Substitutions in a minibinder against a Spirochaetota anti-sigma factor antagonist

Target, an anti-sigma factor antagonist from a Spirochaetota bacterium: MVTVENNTITLHCEKATPDDKVEVEYAVERLLLSGATVIYFDLSKTIYLPSTLMGYLMWKKQDLQKKGKDIQIIAISSSLRKVFEETRLIEFFGIK

Starting binder, 69 residues: MSVDRLLDRALYAVIQRGGSGSRTSSDNEAVLRLLERLKRRLERREESDPTARHELVFVDFLLEIMRSQ

The site on the target was mostly helical. It included a stretch from Ser51 to Gln62, another from Lys82 to Phe92 with Arg88 in a loop, the charged pair Lys21 and Glu25, and a loop at Tyr48 to Pro50. All structures and binding changes here were computed for each variant, not measured.

Each step was compared with the reference, the best design up to that point. The first reference was the starting binder, which could not be placed reliably on the target.

1. D8N/I15K removed an acid and replaced a hydrophobic side chain with a base in the binder's first helix. Neither old residue had assignable contacts. The variant was predicted to match the reference, which was kept. Its position on the target was just as uncertain.

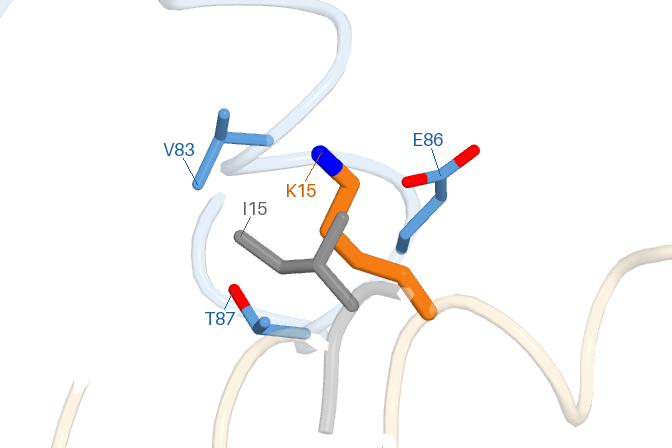
I15K near target Val83, Glu86 and Thr87, with the old side chain gray, the new one orange and target residues blue. The close-ups each come from a single predicted structure, whose polar contacts are dashed; only those that persist from model to model count as bonds in the text.

2. R53H/F58Y shortened a basic side chain and added a hydroxyl to a ring in the third helix, where contacts were also unknown. The pair appeared inconsequential for predicted binding, and the placement stayed unresolved.

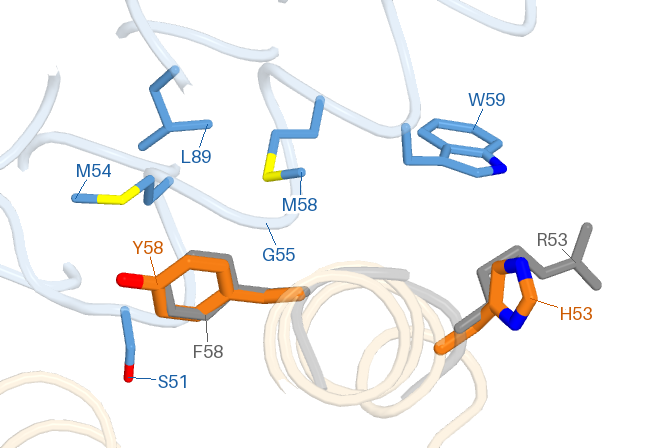
F58Y and R53H with target Met54, Met58, Trp59 and Leu89.

3. E55M/F58D traded an acid for a hydrophobe and a ring for an acid, again at third-helix positions without known partners. The binder came out inferior to the reference in predicted binding. Losing a large nonpolar side chain may have mattered, but no dependable model showed it.

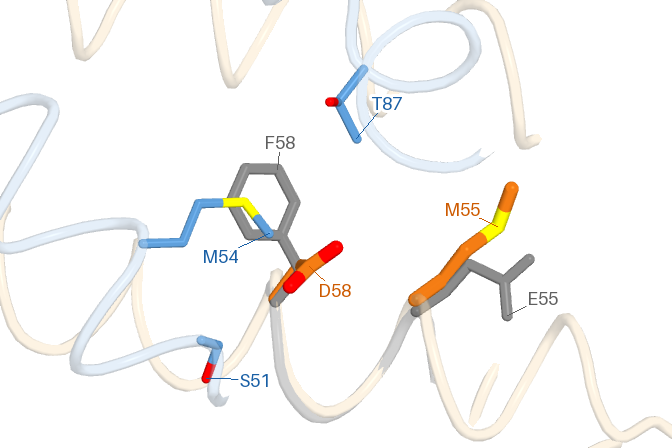
F58D and E55M with target Ser51, Met54 and Thr87, the old binder laid onto the new pose.

4. L7I/D8I put two β-branched residues into the first helix, replacing a leucine and an aspartate of undefined role. Grafting them onto the reference loosened its predicted grip. The complex was too uncertain to give a reason.

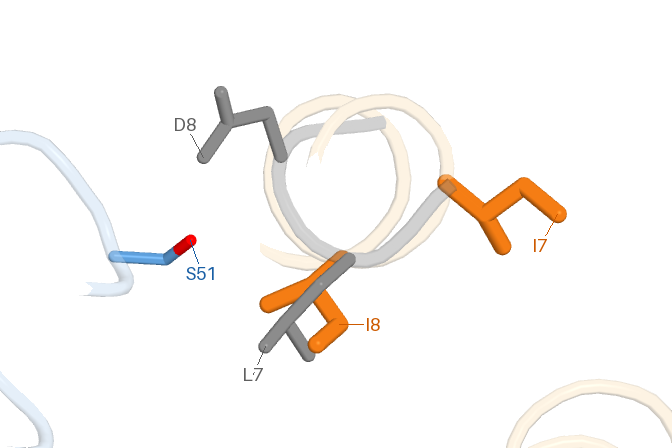
D8I and L7I near target Ser51, the old binder laid onto the new pose.

5. H54R/L62F enlarged two third-helix side chains whose partners were unknown. The reference was predicted to remain the better binder, and the variant offered no trustworthy contacts to explain why.

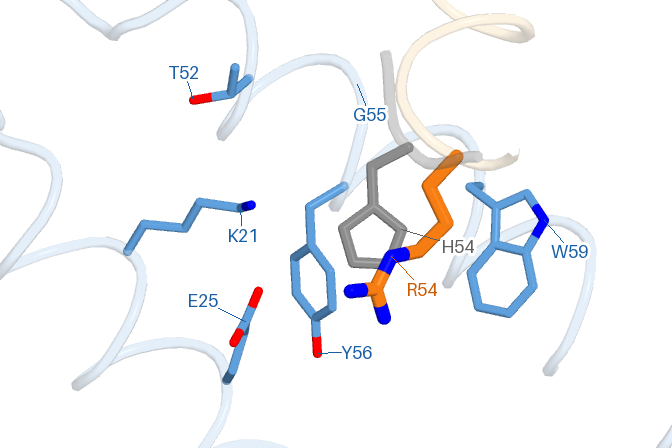
H54R among target Lys21, Glu25, Tyr56 and Trp59.

6. G18R/H54Y added a long basic side chain to the first helix and a larger ring to the third, neither at an established contact. They appeared neutral for computed binding, with the binder still not firmly located.

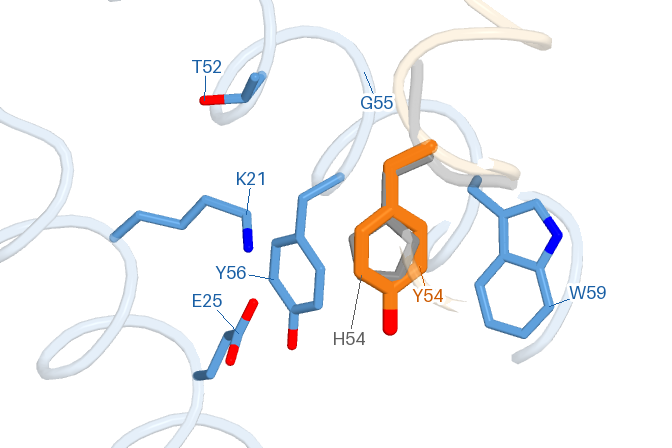
H54Y among target Lys21, Glu25, Tyr56 and Trp59.

7. R53K/E55Q swapped one base for another and neutralized an acid in the third helix, with no contacts known for either. Predicted binding was on par with the reference, and the docking remained ambiguous.

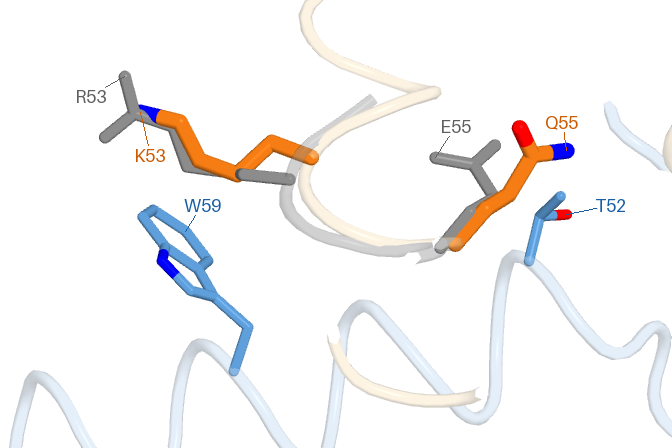
E55Q and R53K near target Thr52 and Trp59.

8. P50R/I65F replaced a proline and an isoleucine near opposite ends of the third helix, both without assignable partners. The pair improved the predicted grip and became the reference. The binder now had a defined position, in which its Phe65 lay against target Thr87 and Arg88 and its Arg50 made no persistent contact. A flat ring suits the threonine methyl and the arginine's long stem, although removing the proline could also have helped the helix.

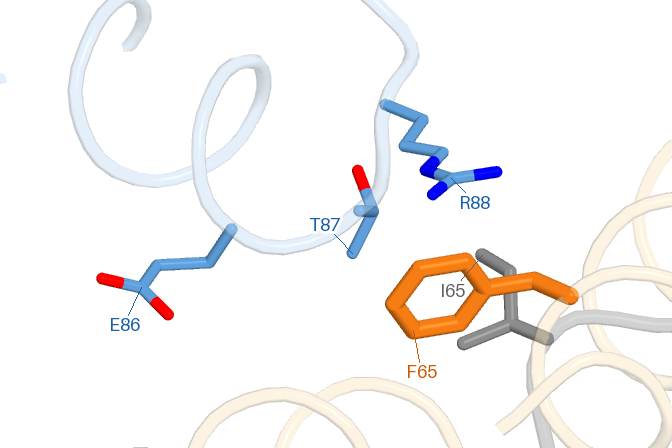
I65F beside target Glu86, Thr87 and Arg88.

9. F65S/Q69W removed the ring resting on target Thr87 and Arg88 and added one at the binder's last residue, which had no regular partner. The variant was predicted to equal the reference and was not adopted. Its Ser65 only grazed those two residues, while its Trp69 lay on target Glu86 and Arg88. One ring may have stood in for the other, though contacts also shifted along both helices.

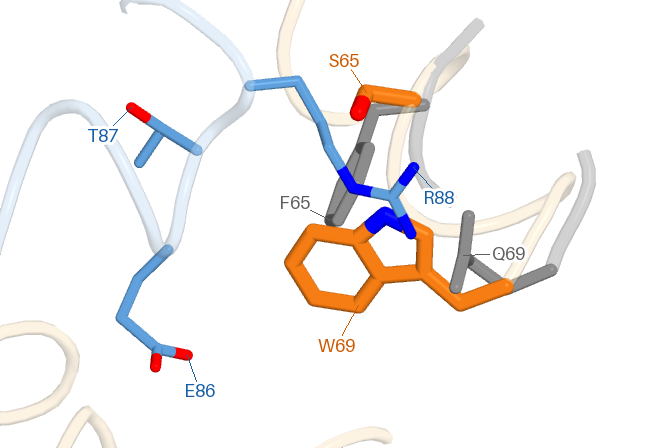
F65S and Q69W with target Glu86, Thr87 and Arg88.

10. I15V/G18H changed two first-helix residues. Binder Ile15 had rested on target Val83 and Glu86, and Gly18 had just brushed Glu86. The pair appeared to make no difference to predicted binding and was set aside. Valine kept both contacts, histidine leaned on Glu86, and the backbone of binder Gly19 hydrogen-bonded to that glutamate. These additions brought no evident net benefit.

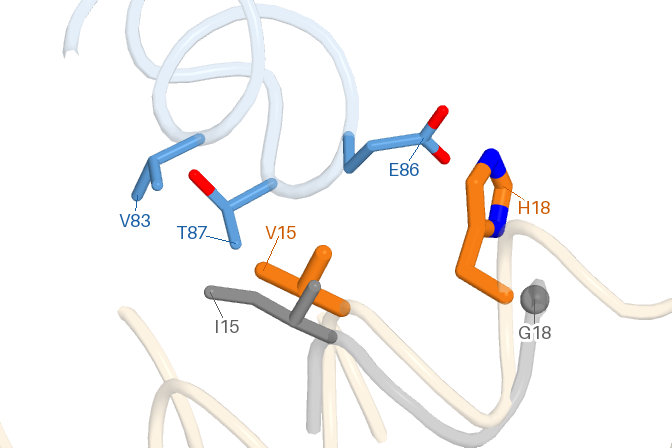
I15V and G18H with target Val83, Glu86 and Thr87.

11. L7D/V57L altered binder Leu7, which touched target Ser51, and binder Val57, which sat against target Met58 and Trp59. Predicted binding was far inferior to the reference, and the binder lost its defined position. A charge at a packing position could have been costly, as could a longer side chain against the tryptophan. The two effects could not be separated.

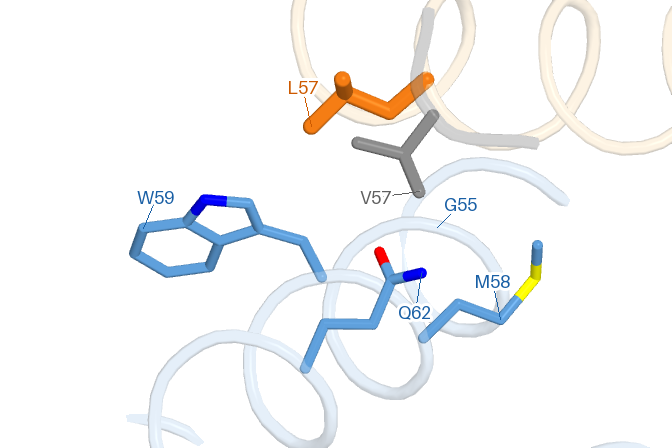
V57L among target Gly55, Met58, Trp59 and Gln62.

12. I15V/H54Q again trimmed the isoleucine on target Val83 and Glu86. It also replaced binder His54, which hydrogen-bonded to target Lys21 and lay against that lysine, Gly55, Tyr56 and Trp59. The predicted grip improved greatly, and this became the reference. Valine kept its partners, and glutamine retained the hydrogen bond and the other three contacts. Binder Thr51 and Glu55 gained hydrogen bonds to target Lys21 and Ser51 respectively, while binder Asp8 lost its bond to Ser51. A flexible amide may have let the third helix seat better, but neither substitution was tested alone.

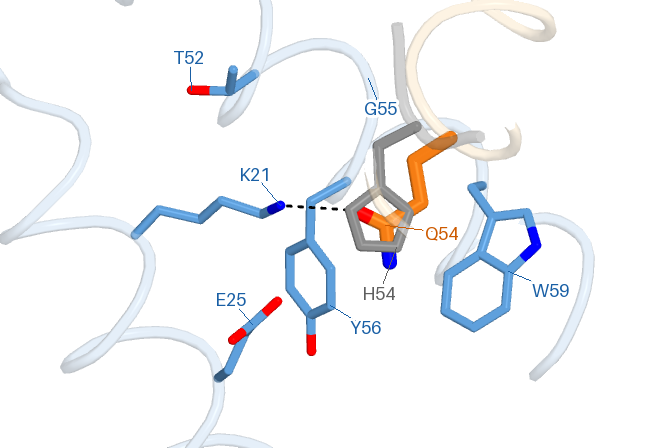
H54Q among target Lys21, Gly55, Tyr56 and Trp59.

13. V15L/T51L introduced two leucines. Binder Val15 had touched target Val83 and Glu86, and binder Thr51 had hydrogen-bonded to target Lys21 while touching Thr52. The reference was predicted to be much the better binder. Both leucines kept the packing, but the bond to Lys21 went, as did the one from binder Glu55 to target Ser51. Losing a hydroxyl beside the lysine was a plausible cause, though leucine at 15 might also have shifted the fit.

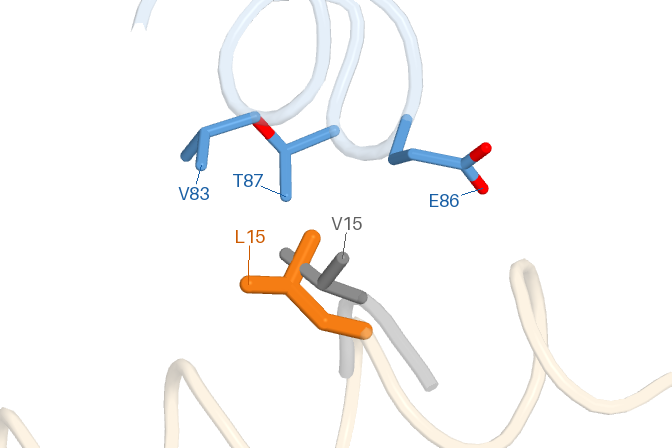
V15L near target Val83, Glu86 and Thr87.

14. E55A/F65Q removed a binder glutamate that hydrogen-bonded to target Ser51 and touched Thr52, along with the ring on target Thr87 and Arg88. The pair appeared detrimental to predicted binding. Alanine made no lasting contact, glutamine reached only Arg88, and binder Thr51 lost its bond to target Lys21. New hydrogen bonds from binder Asp4 to target Thr52 apparently did not compensate.

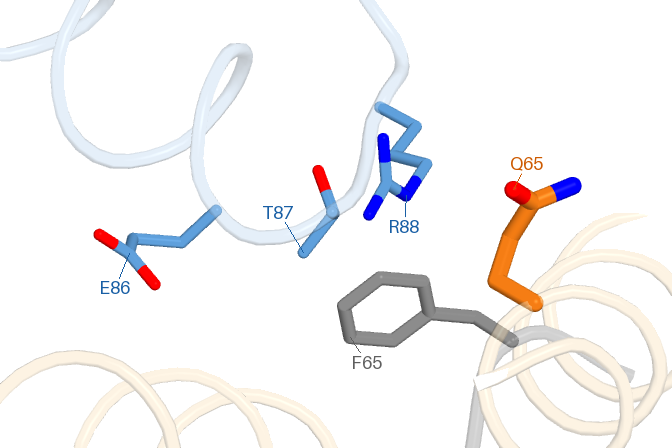
F65Q beside target Glu86, Thr87 and Arg88.

15. Q54P/F58M replaced binder Gln54, bonded to target Lys21 and lying on Gly55, Tyr56 and Trp59, and binder Phe58, which covered target Ser51, Met54 and Met58. The variant ranked far below the reference in predicted binding. Proline kept the packing, but target Lys21 lost its bonds to binder positions 51 and 54. The new methionine touched target Met54, Gly55 and Met58. Proline has no polar side chain and tends to distort helices, making it a suspect, although the lost ring may have contributed.

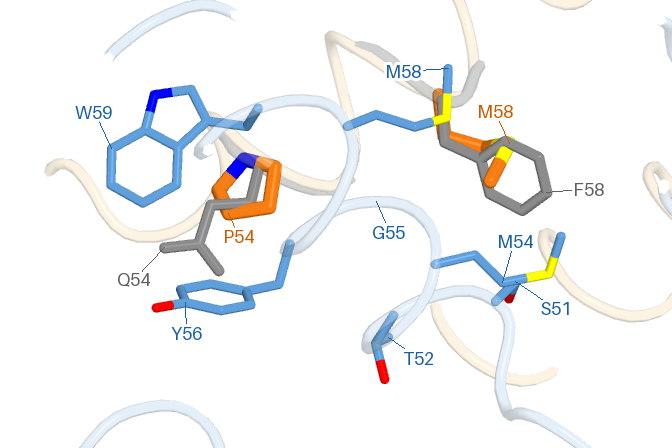
Q54P and F58M with target Ser51, Met54, Met58, Tyr56 and Trp59.

16. L7I/R50Y changed the binder leucine on target Ser51 and the arginine that lightly touched target Glu25 and Trp59. The predicted grip was unchanged, and the reference stayed. Isoleucine still met Ser51, tyrosine found no regular partner, and binder Thr51 lost its contacts with target Lys21 and Thr52. That threonine's hydrogen bond therefore seemed dispensable here, which cautions against blaming it alone for step 13.

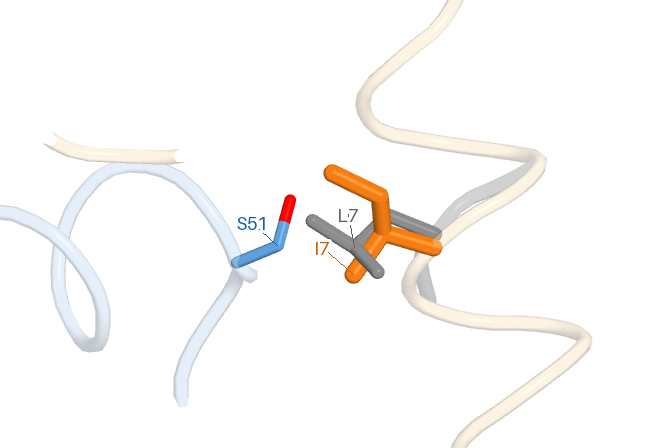
L7I beside target Ser51.

17. L11W/G19S changed two first-helix residues. Binder Leu11 had touched only target Val83, and the backbone of binder Gly19 had hydrogen-bonded to target Glu86. The variant was predicted to outperform the reference and replaced it. Tryptophan reached target Leu49, Ser51, Met54, Val83 and Leu89, whereas serine only skimmed Lys82 and Glu86. Binder Asp8 regained its bond to target Ser51, and binder Tyr12 settled on target Tyr48 and Val83. The indole probably filled a nonpolar hollow that leucine had left open, though its effect was not isolated from the serine's.

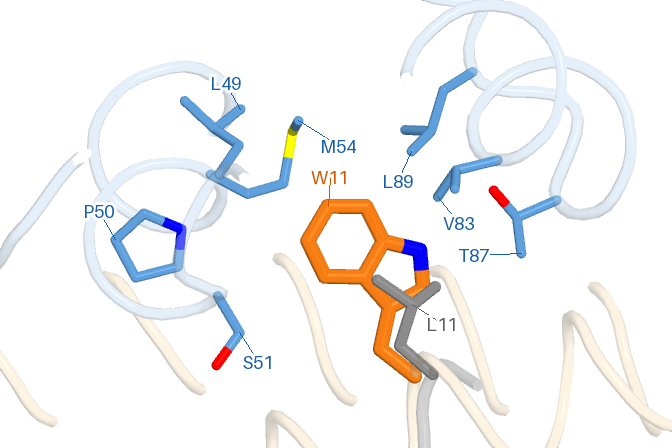
L11W among target Leu49, Ser51, Met54, Val83 and Leu89.

The best design overall carried L11W/I15V/G19S/P50R/H54Q/I65F, from steps 8, 12 and 17. It was predicted to bind far better than the start, with a confidently modelled interface.

Final binder: MSVDRLLDRAWYAVVQRGSSGSRTSSDNEAVLRLLERLKRRLERREESDRTARQELVFVDFLLEFMRSQ

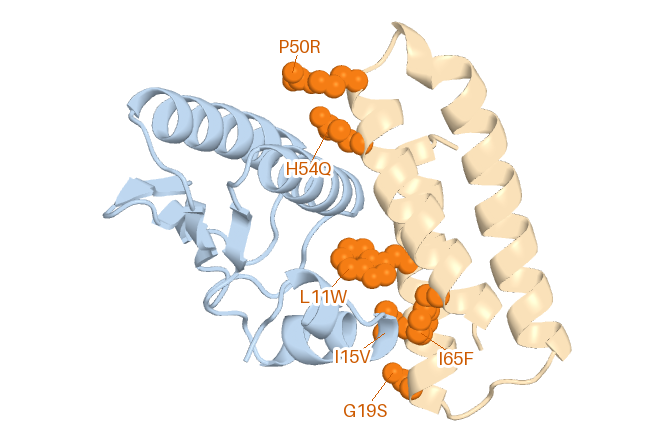
The final complex, with the target pale blue, the binder pale orange and side chains that differ from the start as orange spheres.

The predictions favored a binder that covered the target's nonpolar surface with aromatic rings from its first and third helices. Binder Trp11 occupied the patch around target Leu49, Met54, Val83 and Leu89. Binder Phe58 met target Met54, Met58 and Leu89, and binder Phe61, never varied, spanned target Met58, Thr87, Arg88, Leu89 and Phe92. A further ring near target Arg88 seemed useful, supplied by binder Phe65 or possibly a tryptophan at 69. Aliphatic residues completed the cover: leucine or isoleucine at 7 against target Ser51, valine at 15 against Val83 and Glu86, and valine at 57 against Met58 and Trp59.

At the edges, the models favored polar partners. Binder Gln54 and Thr51 hydrogen-bonded to target Lys21, and binder Asp8 to target Tyr48 and Ser51. Binder Arg50 formed a salt bridge with target Glu25 in the final model, although tyrosine had been tolerated there earlier.

The predictions argued most strongly against aspartate at 7 with leucine at 57, leucines at both 15 and 51, and proline at 54 with methionine at 58. Removing the ring at 65 together with the acid at 55 was also unfavorable. Since every substitution came in a pair, these warnings apply most firmly to the combinations.